# Editing a minibinder against a CFA20 domain

The starting design is a 75-residue minibinder that lays a short strand along a strand of its target, a CFA20 domain-containing protein from Saprolegniaceae. All structures and binding outcomes here are computed, not measured.

Target: MPATFEEPDEDADDPQMFEHKLIEPILPCRDPVGEKGVLSLHAHPAVRVAMAECLQLGGENDVRILHDVDVDEPVLELVGPETRLVLHTSNVMRYLVLFVKNLDAFFTFELELLDTKREYRTLTITNARSLARVNASHCQMPLALGKGWQYLCMDLQSIVLEAFGTQHVSTVQLRILATCRLLRVFFQDVRYSDAELPPDLSLLEGN

Starting design: DMWQDVRFSPRGFLEALYLSNFGDRDPSRPSEAQLREIIRAVYGEDPDGPRELSEEEVEEYLAEMLEFFRELAER

Structure prediction before any mutation:
């Protein structure tokens, strides 16, 4: 049941509700100079940092920008055991969305969250484990990806409630590890359909 | 640090971590074959090692997952 239905008659005496900020885009990153555009992947600040870190690490660690024939767009590819894309944020959105390509390899991502007990909690989501595990500060949760590009929508509040018995307040960091390809990363307050998303985040043209 | 194993129900898993298949940007729901793969990947392991799921368990878990997606599509 959407929470917005519980307060339906707030037709409003609040003039500052004239603009809704219901989505926090992370990938692609909005161009702060341009009103209509997004930064290219090469210009994305977190991508540049991740590339620089991979150069220092060496070995097989790499963040690549390449054309993916299945989505017909430039995408990120993360490879190597120490490669990570670190995305700093401060948002209260309930849902995280990733559009990620399964490369038939282990894939992991992590979040740092703040909850209602003012505790920082770590979520680790990986297809390298079959069972969920929790301790006081950490939840490890299994992930089962199908083949190819996968749309993943995480309900962060459901996980925090189940793992820690508390409520999600905010997300402060997302770390995406190898091995994968990425096209979209964003947070949202409700599960929007693709048609409801802004053009820079939508994936479909008429399905 | 004391770790505790947690096993989500099939519905609880999907509510927490919802997946759909976007082959070539197609927003199709996971197929039954894909859901069976998910069921085996998530529920085919116990702390003691591999667990063989009965056909009845797989079908019960699958039915619960299909109902979740049916409900989601009707919103």
């Amino acid at each position: 049941m959407p929470a917005t239905f519980e307060e339906p008659d707030e037709d409003a005496d609040d003039p500052q509700m004239f603009e809704h900020k219901l989505i926090e885009p992370i990938l692609p990153c909005r161009d702060p100079v341009g009103e209509k555009g997004v930064l290219s992947l090469h210009a994305h600040p977190a991508v540049r940092v991740a590339m620089a870190e991979c150069l220092q690490l060496g070995g097989e660690n790499d963040v690549r920008i390449l054309h993916d024939v299945d989505v017909d767009e430039p995408v990120l590819e993360l490879v190597g055991p120490e490669t990570r894309l670190v995305l700093h944020t401060s948002n209260v959105m309930r849902y995280l969305v990733l559009f990620v390509k399964n490369l038939d390899a282990f894939f992991t991502f992590e979040l740092e969250l703040l909850d209602t007990k003012r505790e920082y909690r770590t979520l680790t989501i990986t297809n390298a484990r079959s069972l969920a595990r929790v301790n006081a500060s950490h939840c490890q949760m299994p992930l089962a990806l199908g083949k190819g590009w996968q749309y993943l929508c995480m309900d962060l509040q459901s996980i925090v409630l189940e793992a820690f018995g508390t409520q999600h307040v905010s997300t402060v960091q997302l770390r995406i590890l190898a091995t994968c390809r990425l096209l979209r990363v964003f947070f949202q307050d409700v599960r929007y359909s693709d048609a409801e998303l802004p053009p820079d985040l939508s994936l479909l043209e008429g399905n | 640090d004391m770790w505790q194993d947690v096993r989500f129900s099939p519905r609880g898993f999907l509510e927490a971590l919802y997946l759909s298949n976007f082959g070539d940007r197609d927003p199709s729901r996971p197929s039954e074959a894909q859901l069976r793969e998910i069921i085996r990947a998530v529920y085919g392991e116990d702390p003691d090692g591999p667990r063989e799921l009965s056909e009845e368990e797989v079908e019960e878990y699958l039915a619960e997952m299909l109902e979740f997606f049916r409900e989601l599509a009707e919103r």

Binder residues 16 to 22 form backbone hydrogen bonds along target W149 to D155, while the binder's opening loop pairs with target A132 and V134. Its second helix rests near target P142 and A144. Each step edits the parent sequence, the best design so far, and is judged against it.

## Step 1: F8K, D24K and D26N

In the binder's loops, F8 rests on target M141 and E162, D24 has no steady partner, and D26 grazes target L204. Do F8K, D24K and D26N damage the interface?

Result: Yes, binding likely suffers badly, and the parent sequence stays. The variant cannot be placed reliably. Putting a charge beside target M141 may be costly, but no edit is isolated.

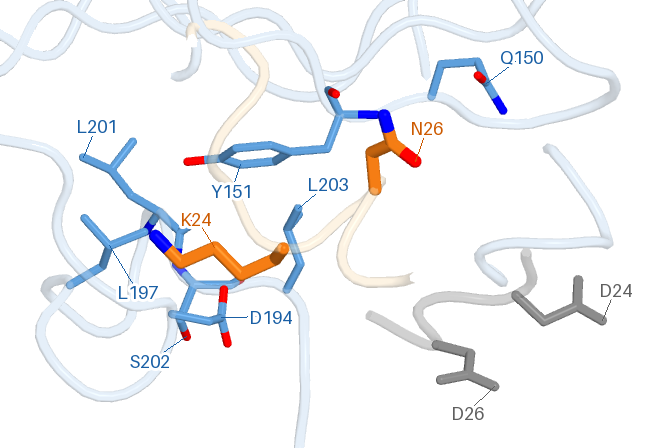
D24K and D26N overlaid on the parent pose near target Y151 and L203, with old side chains gray, new ones orange and target residues blue. Here and below, any dashes link polar atoms that lie close in one sampled model; some don't hold up in repeat predictions, and the text doesn't count them.

## Step 2: L19F

Binder strand residue L19 sits against target L152. What consequence would you predict for L19F?

Result: Probably stronger engagement, so the edit is kept. F19 only brushes target A144 and Q150 to L152, while binder Y18 gains target Y151. The larger ring may help seat the strand.

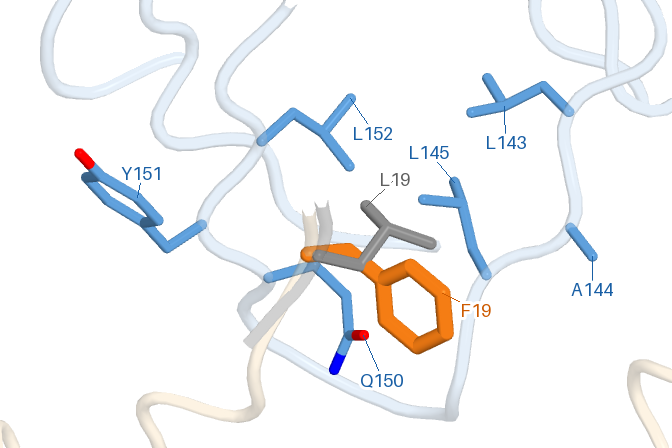
L19F beside target A144, Y151 and L152.

## Step 3: S20H, N21P and F22L

Binder strand residues S20 and N21 hydrogen-bond to target Y151's backbone and to Q150, respectively. Just beyond, binder F22 pairs with target W149 and touches F99, L203 and L204. What happens with S20H, N21P and F22L?

Result: Binding probably improves, and all three carry forward. H20 packs against target Y151, and L22 nestles among F99, W149 to Y151 and L203. This packing may outweigh losing the Q150 bond and binder R25's links to target V71 and E73.

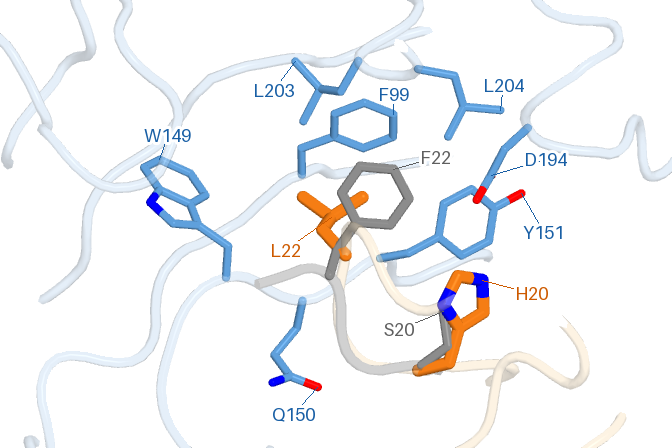
F22L and S20H near target F99, W149 and Y151.

## Step 4: H20L

Binder H20 meets target Y151 through both backbone and side chain. Does H20L harm the interface?

Result: No, it likely benefits binding and joins the parent sequence. Leucine keeps both contacts, and its nonpolar surface may suit the tyrosine ring better.

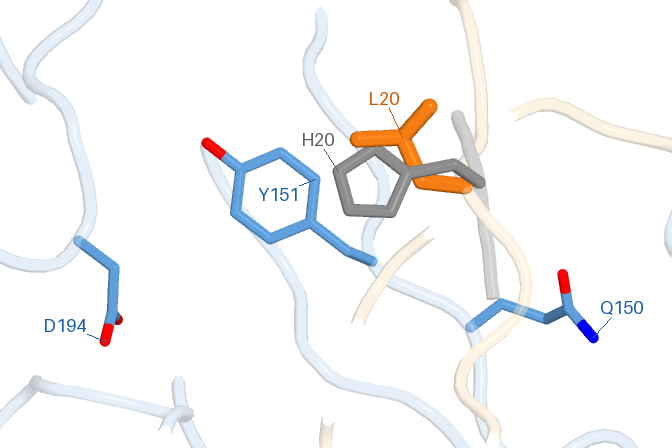
H20L beside target Q150 and Y151.

## Step 5: V6M, L22F and D46H

In the binder's loops, V6 touches target A132 and V134, L22 touches F99 and W149, and D46 skims L131. How would V6M, L22F and D46H affect engagement?

Result: Probably much weaker engagement, so none is kept. M6 and F22 reach more of the target, but binder F8, A16 and L17 each lose a contact. Added bulk may unsettle the fit.

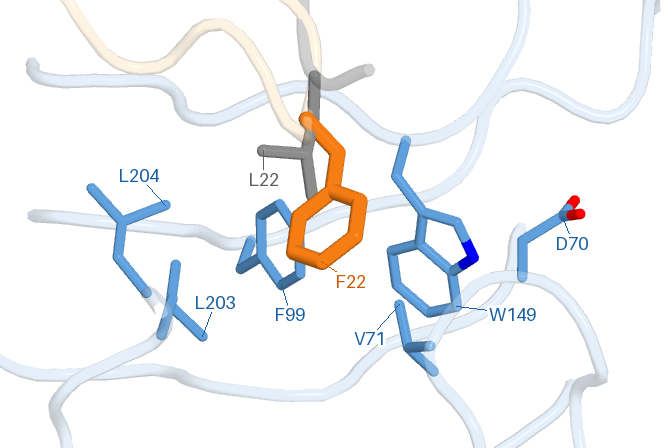
L22F near target V71, F99 and W149.

## Step 6: R25M

In the current parent sequence, binder loop residue R25 again forms a salt bridge with target E73, and bonds to the backbone of target V71 and L203. What happens when the binder carries R25M?

Result: Binding probably deteriorates sharply, and R25 stays. Methionine lies against target Y151 and L204, which apparently cannot replace arginine's charge and hydrogen bonds.

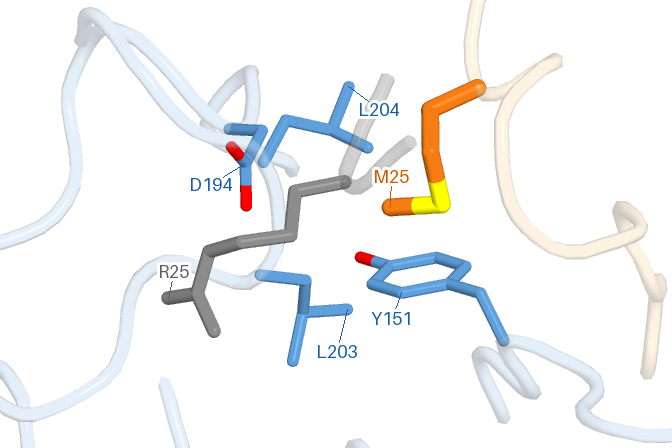
R25M near target Y151 and L204, with the old binder overlaid on the new pose.

## Step 7: Q4R

Binder Q4, in the opening loop, pairs backbones with target V134. Does Q4R damage the interface?

Result: Yes, binding likely suffers, so Q4 remains. Arginine keeps the pairing and adds a bond to target A163's backbone, while binder L22 loses target F99. The local contacts do not explain the decline.

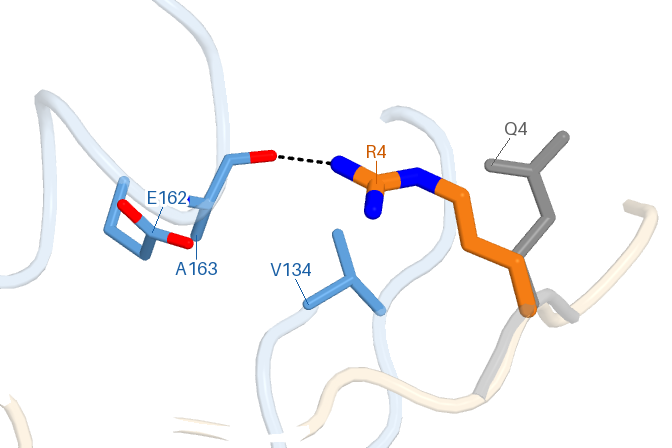
Q4R beside target V134 and A163.

## Step 8: L17I and F19R

On the binder strand, L17 contacts target L143, L152 and M154, while F19 contacts A144, L145 and L152. What do you predict for L17I with F19R?

Result: Probably far weaker engagement, and both are dropped. No dependable pose emerges. A charge on this nonpolar patch is a plausible cause, though isoleucine's branching may contribute.

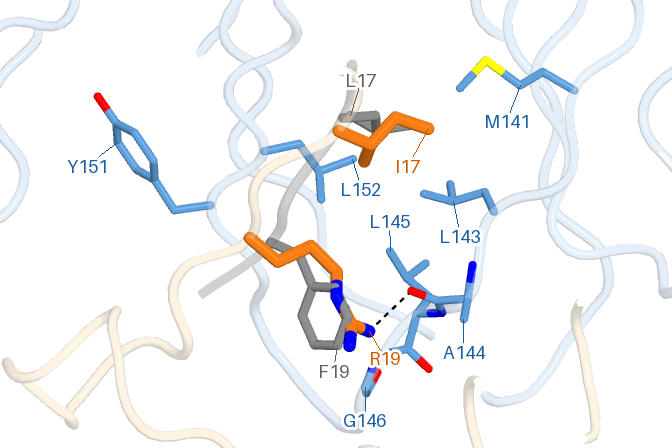
L17I and F19R near target L143, L145 and L152.

## Step 9: D1S, Y18W and R25L

Binder D1 touches target N135, strand residue Y18 lies on target Y151, C153 and R191, and R25 bridges to target E73. How does binding respond to D1S, Y18W and R25L?

Result: It probably deteriorates greatly, leaving the parent sequence unchanged. S1 loses target N135, W18 loses Y151, and L25 trades polar bonds for nonpolar packing. Given R25M, removing arginine may be enough to explain this.

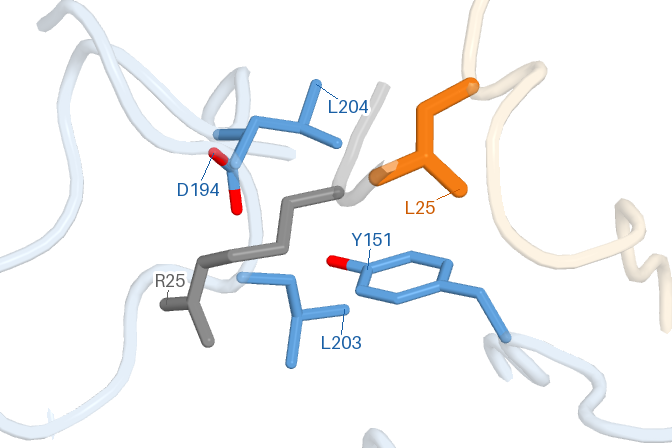
R25L near target Y151, L203 and L204, with the old binder overlaid on the new pose.

## Step 10: F13P, Y18D and L20E

Binder F13, in the first helix, rests on target M141 and P142, while Y18 and L20 both touch target Y151. Do F13P, Y18D and L20E hurt the interface?

Result: Yes, binding likely suffers severely, and none is retained. The binder's position becomes uncertain. Proline may distort the helix, and two acids may spoil the strand's packing.

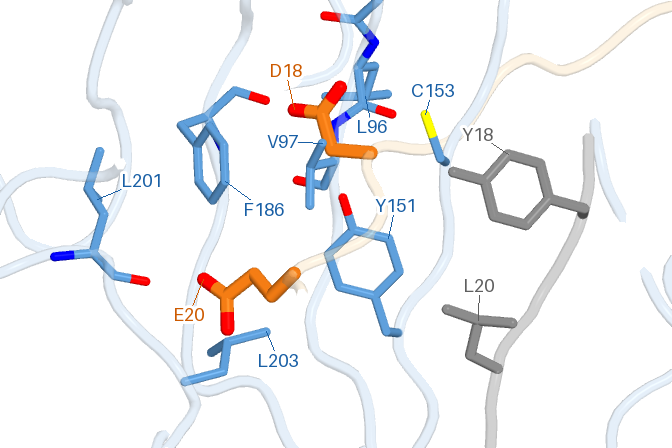
Y18D and L20E overlaid on the parent pose near target Y151 and C153.

## Step 11: V6D and L22W

Binder V6 leans on target A132 and V134, and L22 on F99 and W149. What would V6D and L22W do to engagement?

Result: Probably weaken it greatly, so both are discarded. Backbone bonds survive, but D6 stops packing against target A132, while W22 adds L203. Either the new charge or the bulky ring could be responsible.

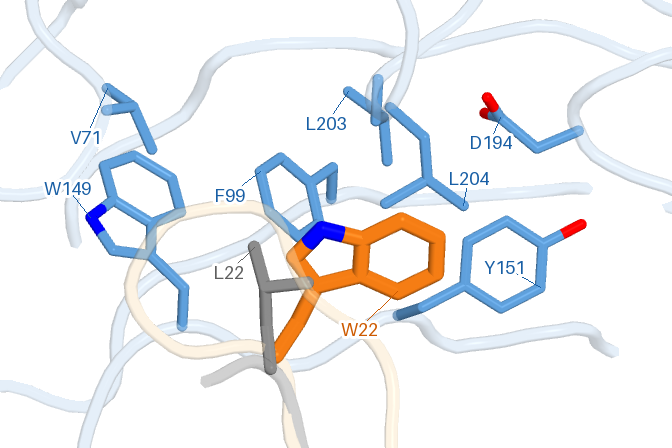
L22W near target F99, W149 and L203.

## Step 12: L17F

Binder L17 points from the strand toward target L143, L152 and M154. What happens to binding with L17F?

Result: It probably stays level, and the parent sequence keeps leucine. The ring contacts target I125, M141, M154 and I159, seemingly exchanging one nonpolar fit for another.

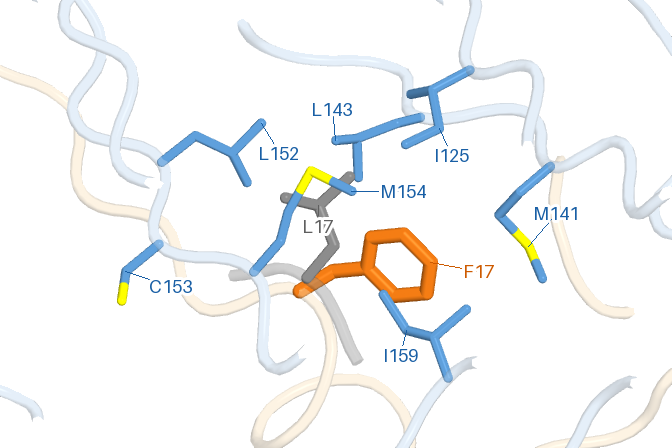
L17F among target I125, M141, M154 and I159.

## Step 13: Y18W, F19Y and P27W

Binder Y18 touches target Y151, C153 and R191, F19 touches A144, L145 and L152, and loop residue P27 has no regular partner. Do Y18W, F19Y and P27W damage the interface?

Result: Yes, binding likely suffers heavily, and all are dropped. W27 reaches target D194, but W18 loses Y151 and Y19 loses L145. Binder L22's backbone bond to target W149 also disappears, suggesting a disturbed strand.

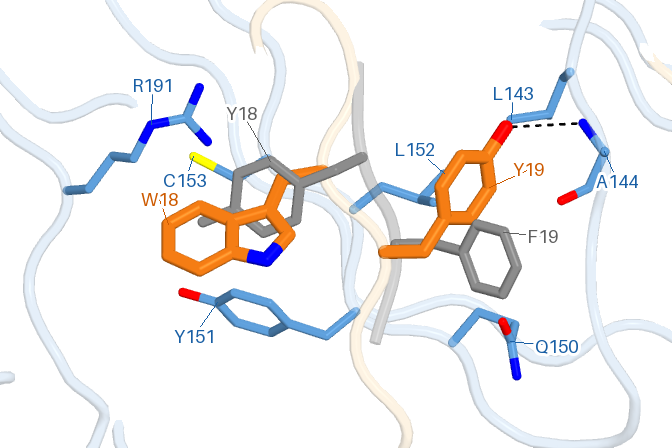
F19Y and Y18W near target A144, L152 and R191.

## Step 14: P21N and V42Y

Binder P21 grazes target W149 and Q150, while V42, in the second helix, just reaches target S130 and P142. What do you expect from P21N with V42Y?

Result: Probably stronger engagement, and both carry forward. N21 restores the starting hydrogen bond to target Q150, and Y42 settles against S130 and P142. Either or both may supply the gain.

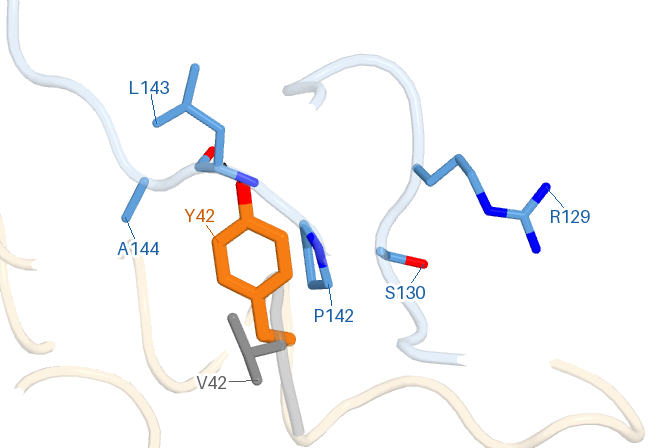
V42Y beside target S130 and P142.

## Step 15: Y42D

Binder Y42 now covers target S130 and P142. What happens when the binder carries Y42D?

Result: Binding probably deteriorates steeply, so Y42 stays. No clear pose is predicted. A short, charged side chain presumably suits this proline surface less than valine or tyrosine does.

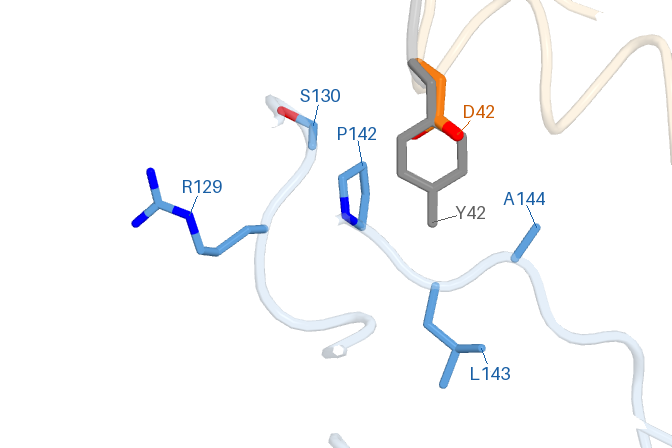
Y42D overlaid on the parent pose near target S130 and P142.

## Step 16: F19L and L22F

Binder F19 lies across target A144 to G146, and L22 among F99, W149 to Y151 and L203. Do the reversions F19L and L22F harm the interface?

Result: Yes, binding likely suffers greatly, and neither is kept. L19 touches only target L152, whereas F22 retains most contacts. Binder E15 also loses a salt bridge with target R191. Reduced packing at position 19 is a possible cause.

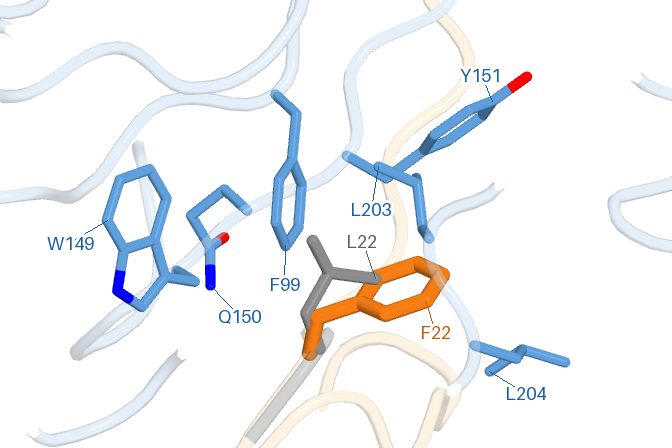
L22F near target F99, W149 and Y151.

## Step 17: E45Y

Binder loop residue E45 rests against target S130 and L131. How would E45Y change engagement?

Result: Probably weaker engagement, so E45 remains. Tyrosine touches the same residues, and contacts elsewhere are both gained and lost, leaving no clear explanation.

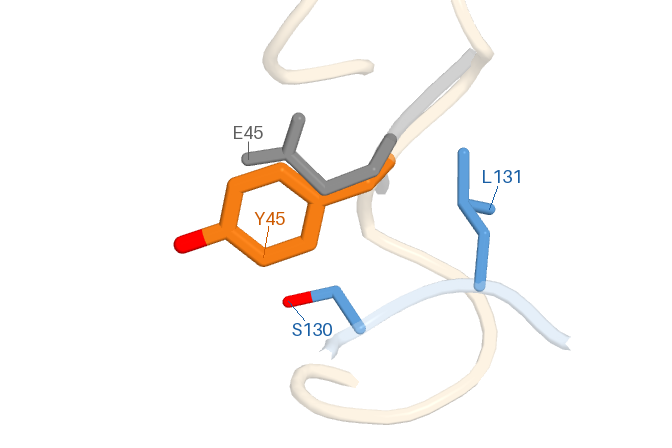
E45Y beside target S130 and L131.

## Step 18: F19L

Binder F19 spans target A144, L145 and G146. What happens to binding with F19L alone?

Result: It probably deteriorates sharply, and F19 stays. Leucine again reaches only target L152, suggesting that the ring's reach toward the loop matters. This edit alone could account for step 16.

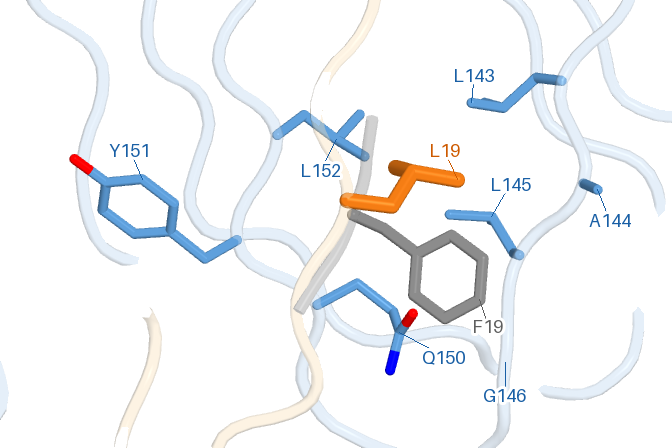
F19L near target A144, L145, G146 and L152.

## The final design

The best design carries L19F, S20L, F22L and V42Y relative to the start. It is predicted to bind far better, with a confidently modelled interface.

Final sequence: DMWQDVRFSPRGFLEALYFLNLGDRDPSRPSEAQLREIIRAYYGEDPDGPRELSEEEVEEYLAEMLEFFRELAER

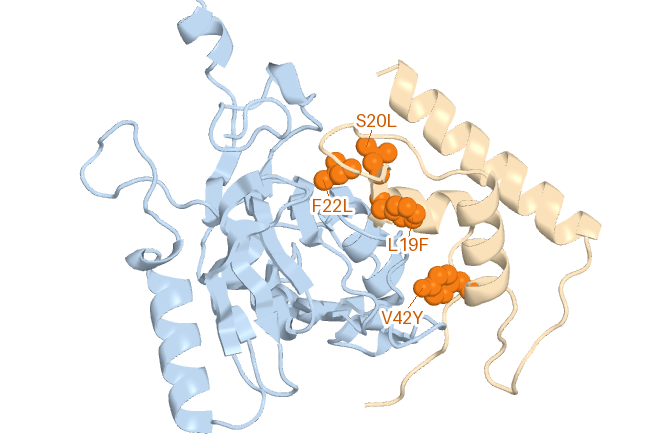
The final complex, with the target pale blue, the binder pale orange and side chains that differ from the start as orange spheres.

## What this target wants

The predictions favor a binder that pairs its backbone with target W149 to D155 and covers the adjoining surface with nonpolar side chains. Binder position 19 prefers phenylalanine to leucine, position 20 prefers leucine to histidine, and position 17 accepts leucine or phenylalanine. Arginine is favored at 25, where it reaches target E73 and nearby backbone. Binder V6, F8, F13, Y18, N21 and L22 also line the interface, though the evidence for them comes from combined edits, as does the preference for tyrosine over valine at 42.

The predictions argue against nonpolar replacements for binder R25, aspartate at 42, arginine at 4 and tyrosine at 45. Less certainly, they disfavor charges at the packing positions 6, 8 and 18 to 20, tryptophan at 18, and aromatic bulk at 22.